# Substitutions in a minibinder against a Sesamum reverse transcriptase zinc-binding domain protein

The target was a reverse transcriptase zinc-binding domain-containing protein from Sesamum, possibly a single domain of it. The site was a largely helical surface of aromatic and aliphatic side chains, bordered by basic residues.

Target sequence: MGTRWGSLLFLLCLQYFPTTRPQSRLVFTTCGCLFRIPRHCFILWLAILGKLSTLDKPWPAHLGNECVLCSDGQQETHEHLFFICSYSRRCVASIRQKVRFPWPYQDWQRGILWASANWRGTHVVCSAYKALLASLTYHIWQERNRRRFQGIDRPSSTVGSLAVEEVRQRIVSVNLGPSVTTRGLYRLWRIPWPVEGDAD

Starting minibinder, 86 residues: MESLEEYLDRLAELMAELDGDEDASSEVLIEIFRIIAEIEREGLVDIDRLEDFLAELVTEVEYTGEASEEFFRRRFREFLEEVESQ

In silico complex, binder last:
Amino acid sequence: MGTRWGSLLFLLCLQYFPTTRPQSRLVFTTCGCLFRIPRHCFILWLAILGKLSTLDKPWPAHLGNECVLCSDGQQETHEHLFFICSYSRRCVASIRQKVRFPWPYQDWQRGILWASANWRGTHVVCSAYKALLASLTYHIWQERNRRRFQGIDRPSSTVGSLAVEEVRQRIVSVNLGPSVTTRGLYRLWRIPWPVEGDAD
Amino acid sequence: MESLEEYLDRLAELMAELDGDEDASSEVLIEIFRIIAEIEREGLVDIDRLEDFLAELVTEVEYTGEASEEFFRRRFREFLEEVESQ
Repeated sequence: MGTRWGSLLFLLCLQYFPTTRPQSRLVFTTCGCLFRIPRHCFILWLAILGKLSTLDKPWPAHLGNECVLCSDGQQETHEHLFFICSYSRRCVASIRQKVRFPWPYQDWQRGILWASANWRGTHVVCSAYKALLASLTYHIWQERNRRRFQGIDRPSSTVGSLAVEEVRQRIVSVNLGPSVTTRGLYRLWRIPWPVEGDAD
Repeated sequence: MESLEEYLDRLAELMAELDGDEDASSEVLIEIFRIIAEIEREGLVDIDRLEDFLAELVTEVEYTGEASEEFFRRRFREFLEEVESQ
């Protein structure tokens, strides 16, 4: 039952995103996954297209070109932000520790192709990891914007925790039925198991 | 049959609603992608140009803090005028 909405959203997205862009499969399956968060999906879509407005692209105002997330003097590019940047690497390390996030330490494009190939099903663990990738991408982009335009910053551990907590709350809100699979997901995400039901 | 102007007016409304959580936001996202797909299928504008505009728009929202329907309608009308002035 929980996969019905994911399948419908996936089918609707296929009308827009034909298979001519292999990276687009991850957008389709993330938009159709059980734990999707819509604004994260929209930002992930632009990120997978490489369209986010990083400073290596033309700007009407001169803002300099150094990454504001790390202090390493590196140029801000899409590839740097996601996830070569030392700040972004710490975010990934944080969520790997929390939920065993299996993102390989590769450049963005190879990482997206890996995720497209390895998170293909509707299995709840894969769906949660797709939602987590979208949430992390969104929050790193939001942190970059907060620093650029508002002068406010957060440590990488806070950004990692925000991403994990948003997905955890979405998993709870879907209210999955009892099963061995659901119990395993709840254990991985440290969600208390309800007393009344046990798949075992 | 819808014109580019009609599609962009709908997108402006939907993008103003995208920030919501819950099931309503999911339906908004589906409709946004459906309209983008129709624009591409009908060849009403170069899809790369639309995608570039959308990316610029989401960055502008972060810079200005403005996300009202009136803001989106104005920006989409400006985009329409640029497209039609070629």

All structures and binding outcomes described here came from computation, and none was measured.

In the starting model, binder helix 1 lay against target Pro38 and Phe42. Helix 2 covered those residues and reached target Trp45 and Tyr16, while helix 3 extended from target Lys51 to Phe149. Each candidate was made from the best design so far, the incumbent, and compared with it. All substitutions were in the binder.

## Polar positions near target Lys51 and Tyr16

Candidate 1, Asp52Gln in helix 3, was computed to be unfavorable. The aspartate had formed a salt bridge with target Lys51, whereas glutamine only grazed that lysine. A neutral amide was probably a poor replacement for a negative charge here.

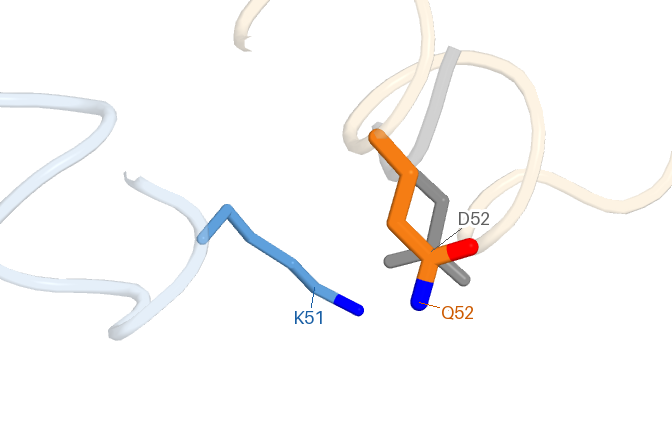
Asp52Gln beside target Lys51, with the old side chain in gray, the new one in orange and the target in blue. Only one of the repeated predictions is pictured each time, with dashes for its possible hydrogen bonds; the description keeps to bonds found in a majority of the models.

Candidate 2 combined Met15Asn, Glu40Gln and Glu56Arg, in helices 1, 2 and 3 respectively, and was predicted to be harmful. Binder Gln40 settled against target Tyr16, and position 56 remained at the fringe of target Ser53. Target Phe42, however, lost most of its contact with binder position 15 and its packing against binder Phe33. Uncovering that ring may have outweighed the gains along helix 2, although no substitution could be singled out.

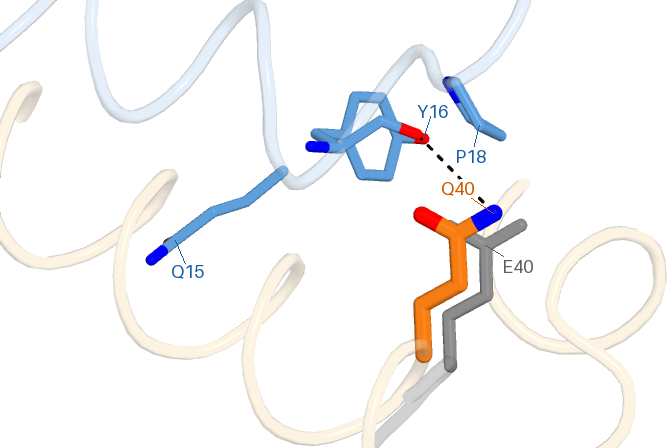
Glu40Gln with target Gln15, Tyr16 and Pro18.

Glu40Ala alone, candidate 3, was predicted to be neutral. Glutamate and alanine both made only marginal contact with target Tyr16, suggesting that the carboxylate contributed little. The starting design remained the incumbent.

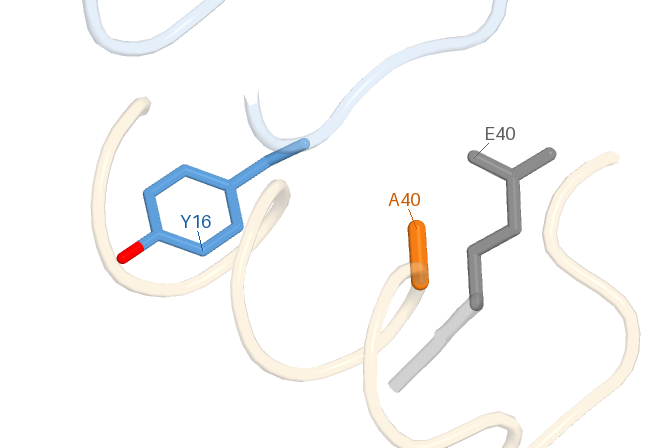
Glu40Ala next to target Tyr16.

## The rim near target Arg36, Tyr16 and Phe149

Candidate 4 carried Ser26Glu in the loop before helix 2, with Ile47Phe and Thr59Tyr in helix 3, and was predicted to be strongly deleterious. Binder Ser26 and Thr59 had hydrogen-bonded to target Arg36 and Ser53, respectively, while binder Ile47 had no consistent partner. Larger side chains may have fitted poorly, but the complex was too uncertain to show a cause.

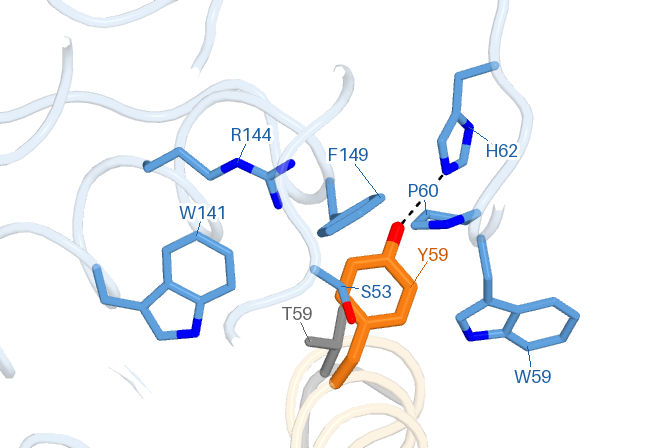
Thr59Tyr among target residues including Ser53, Trp59, Trp141 and Phe149.

For candidate 5, Leu18Val, Ala37Val and Tyr63Arg together were computed to be highly unfavorable. The original residues had supplied packing from each helix: binder Leu18 against target Pro38 and Phe42, Ala37 against target Tyr16, and Tyr63 against target Phe149. The variant could not be placed reliably, so its contacts offered no explanation.

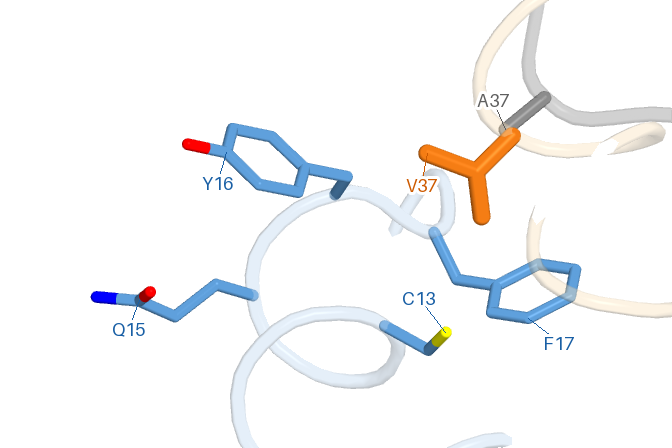
Ala37Val with target Cys13, Gln15, Tyr16 and Phe17.

Ser26Trp, Ala37His and Asp48Gln made up candidate 6, which was predicted to be very harmful. Binder Trp26 replaced the hydrogen bond to target Arg36 with packing against target Leu9, Cys31 and Arg36, and binder His37 added a hydrogen bond to the backbone of target Tyr16. In helix 3, salt bridges from Asp48 to target Arg21 and Lys51 gave way to a hydrogen bond with the lysine. Lost charge pairing and added bulk were both plausible causes.

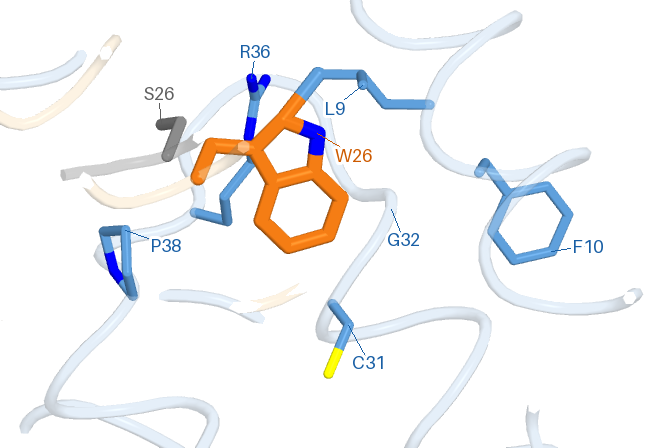
Ser26Trp among target residues including Leu9, Cys31, Arg36 and Pro38.

## The surface around target Pro38, Phe42 and Trp45

Candidate 7, Val58Ile in helix 3, was predicted to be strongly deleterious. Valine had nestled against target Phe42, Ile43 and Leu46, and isoleucine lost the Ile43 contact. So large a penalty for an added methylene group suggested a tight space that selected for shape as well as hydrophobicity.

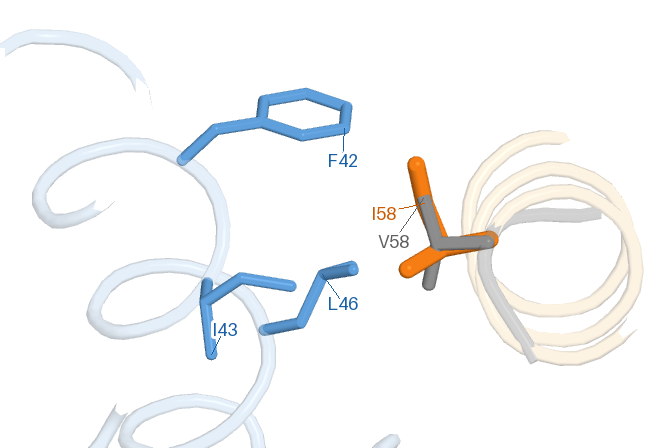
Val58Ile with target Phe42, Ile43 and Leu46.

In candidate 8, Phe33Tyr in helix 2 was computed to be highly unfavorable. The phenylalanine had sat among target Phe17, Cys31, Phe42 and Trp45, and no dependable binding arrangement emerged with tyrosine. This nonpolar pocket probably lacked the room or the hydrogen-bond partner needed by a hydroxyl group.

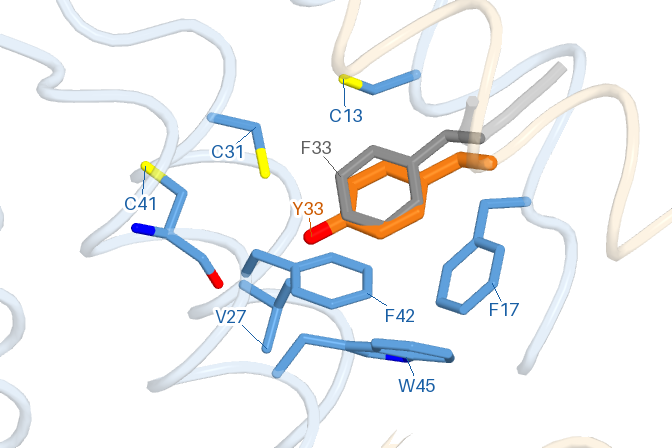
Phe33Tyr among target residues including Phe17, Cys31, Phe42 and Trp45.

Candidate 9 joined Leu29Tyr in helix 2 to Ile47Lys and Glu51Ile in helix 3, a combination predicted to be very harmful. Binder Leu29 had rested on target Pro38, Cys41 and Phe42. Binder Glu51 had paired with target Arg21 and lain along target Trp45, Leu49 and Lys51. The new placement was uncertain, leaving the responsible substitution unidentified.

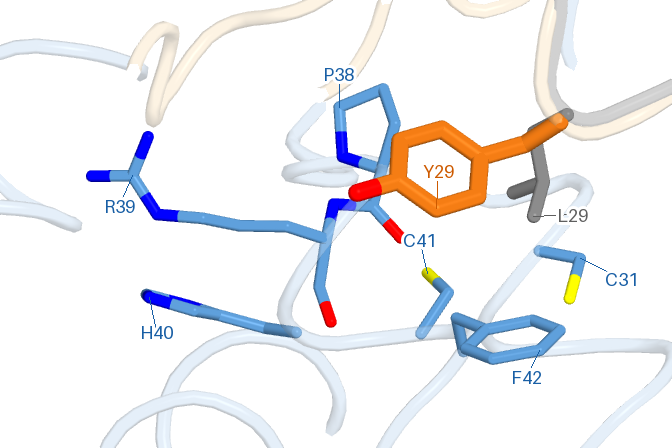
Leu29Tyr, overlaid on the earlier design's pose, with target residues including Pro38, Cys41 and Phe42.

Leu29Asp, candidate 10, was predicted to be beneficial. Aspartate kept the contact with target Pro38, gave up target Cys41 and Phe42, and formed a salt bridge with target Arg36. Binder Ile32 now covered target Phe42, and binder Phe33 exchanged target Cys31 for Phe28. Binder Ser26 lost its original hydrogen bond to Arg36 and was linked to it through a backbone hydrogen bond. Position 29 apparently lay close enough to the rim for charge pairing to repay the lost hydrophobic contact. This candidate became the incumbent.

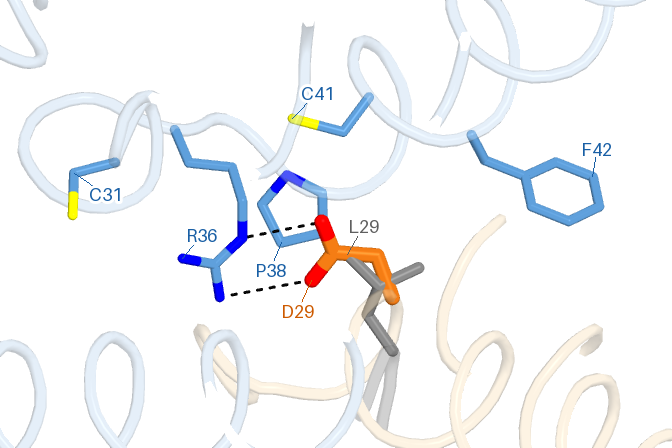
Leu29Asp with target Cys31, Arg36, Pro38, Cys41 and Phe42.

## Binder helix 2

Candidate 11 added Ile32Lys, Glu40Gln and Arg41Tyr and was computed to be highly unfavorable. In the incumbent, binder Ile32 touched target Phe42, binder Glu40 touched target Pro18, and binder Arg41 had no persistent partner. A charge beside Phe42 was a plausible liability, but the modelled complex was too unreliable to confirm it.

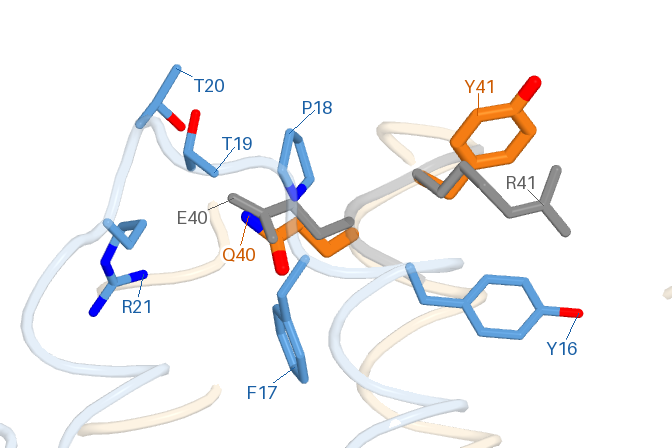
Glu40Gln and Arg41Tyr beside the target segment from Tyr16 to Arg21.

On its own, Ala37Lys in candidate 12 was predicted to be deleterious. Alanine had fitted against target Phe17 in the incumbent, whereas lysine lay along target Gln15 and Tyr16. Binder Phe33 also moved from target Phe28 back to Cys31. A small residue may have let the helix seat better.

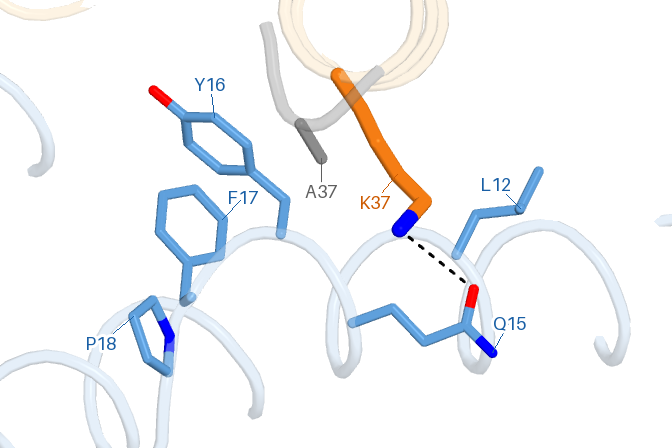
Ala37Lys with target Leu12, Gln15, Tyr16, Phe17 and Pro18.

Candidate 13, Phe33Leu, was predicted to be very harmful. Leucine retained target Trp45 and reached target Phe17, but lost target Phe28 and Phe42. Taken with the tyrosine result, this implied that the pocket preferred a flat, wholly nonpolar ring.

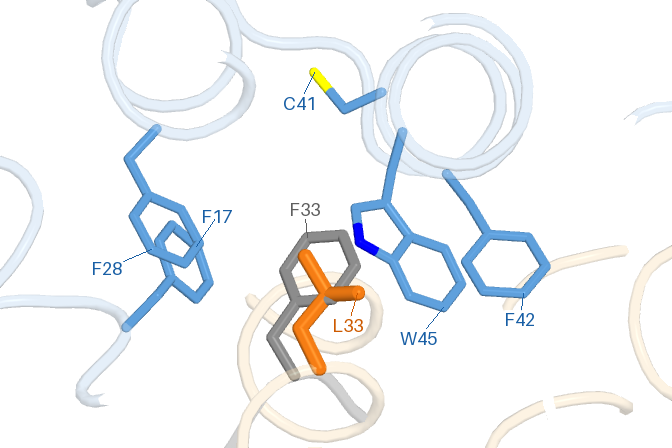
Phe33Leu with target Phe17, Phe28, Cys41, Phe42 and Trp45.

Ser26Val, Phe33Met and Glu38Trp, combined in candidate 14, were computed to be strongly unfavorable. Binder Val26 preserved the backbone hydrogen bond with target Arg36, and the new tryptophan, at a previously unengaged position, scarcely reached target Tyr16. Binder Met33 met target Val27 and Trp45 but lost Phe28 and Phe42, while binder Ala55 separated from target Leu46. The resemblance to Phe33Leu pointed to the missing ring, without excluding the other substitutions.

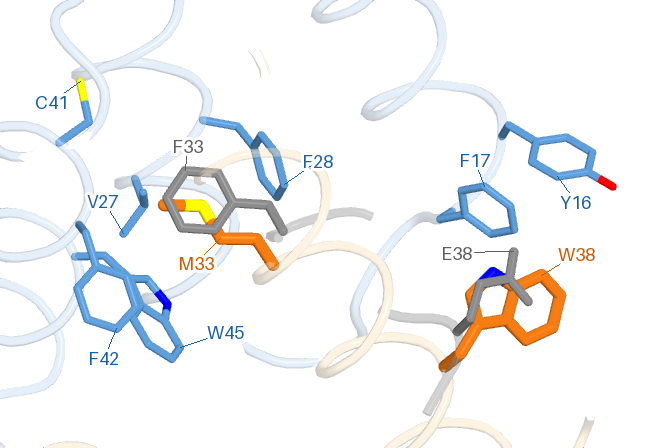
Phe33Met and Glu38Trp with target residues including Tyr16, Val27, Phe28, Phe42 and Trp45.

## Binder helix 3 and the interface edges

Candidate 15 carried Asp19Met, Glu40His and Thr59Ile, one in each helix, and was predicted to be helpful. The binder shifted on the target. Where Asp19 had lacked a stable contact, Met19 lay against target Arg39, and binder residues 18 to 20 formed backbone hydrogen bonds with that arginine. Position 40 moved from target Pro18 to Tyr16. Binder Ile59 kept target Ser53 and Phe149 and exchanged target Trp59 for Trp141, an aromatic setting that plausibly suited a nonpolar side chain.

These gains apparently outweighed the loss of salt bridges from binder Asp48 and Glu51 to target Arg21, although their separate contributions were unresolved. All three substitutions joined Leu29Asp in the new incumbent.

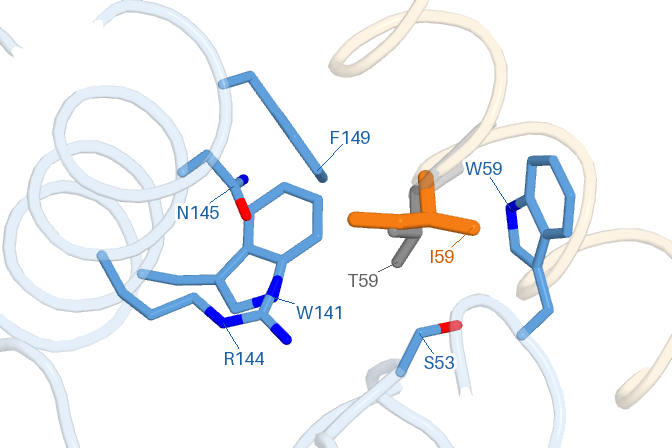
Thr59Ile with target Ser53, Trp59, Trp141, Arg144, Asn145 and Phe149.

Glu56Asp, candidate 16, was predicted to be harmless. Neither acid engaged the target consistently, so shortening the side chain presumably mattered little. The incumbent was retained.

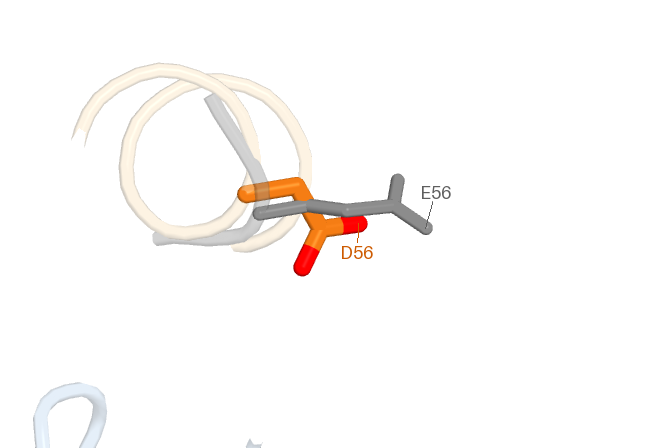
Glu56Asp, with no target residue near enough to be drawn.

In candidate 17, Glu51Ile was predicted to be neutral. Isoleucine gave up a salt bridge with target Lys51, kept the packing against target Trp45, Leu49 and Lys51, and added target Tyr16. Contacts elsewhere were both gained and lost, and the exchanges seemed to balance. This argued against Glu51Ile as the sole cause of the result for candidate 9, though the incumbent had since changed. It was not carried forward.

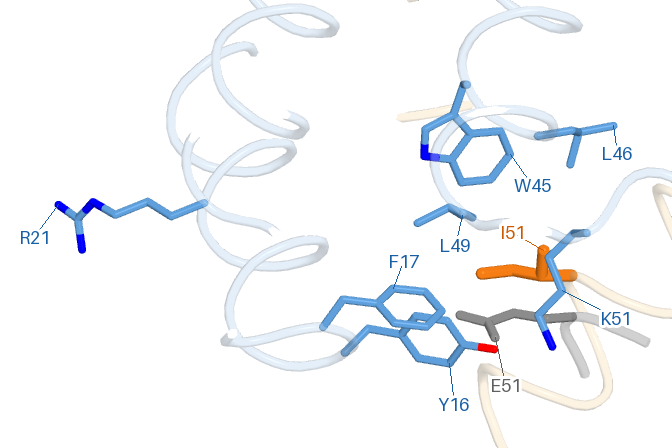
Glu51Ile among target residues including Tyr16, Trp45, Leu49 and Lys51.

## The interface as a whole

The best design was candidate 15, which differed from the start by Asp19Met, Leu29Asp, Glu40His and Thr59Ile. It was computed to be far more favorable than the starting design, and its interface was modelled with confidence.

Final sequence: MESLEEYLDRLAELMAELMGDEDASSEVDIEIFRIIAEIHREGLVDIDRLEDFLAELVIEVEYTGEASEEFFRRRFREFLEEVESQ

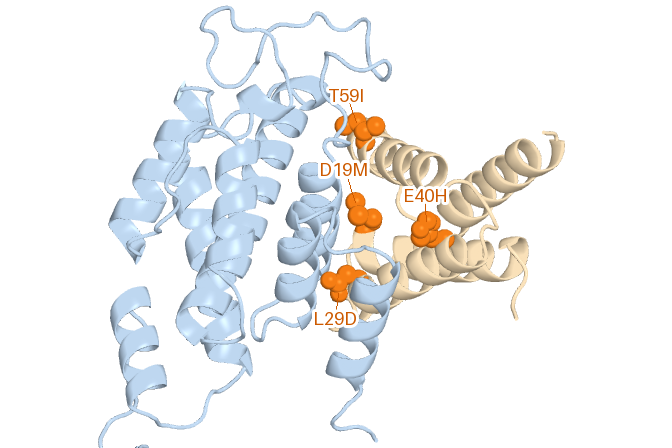
The final complex, with the target in pale blue, the binder in pale orange and the side chains that differ from the start as orange spheres.

The predictions favored a closely fitted hydrophobic center: phenylalanine at binder position 33 against target Phe42 and Trp45, and valine at 58 against target Phe42, Ile43 and Leu46. Even conservative replacements at these positions carried large predicted penalties. Binder Met15, Leu18 and Ile32 also covered Phe42, and binder Tyr63 covered target Phe149, although these were only changed in combinations. At position 37, alanine fared better than lysine.

Around that center, the predictions favored acids facing the target's basic residues, with aspartate at 29 for target Arg36 and at 52, and possibly 48, for target Lys51. Binder Met19, His40 and Ile59 were favored as a set, engaging target Arg39, Tyr16 and the Trp141 and Phe149 patch. Position 51 accepted glutamate or isoleucine, and position 56 accepted either acid. The changes to avoid, on this computed evidence, were reshaping the central side chains, neutralizing Asp52 and, more tentatively, making positions 15 or 32 polar.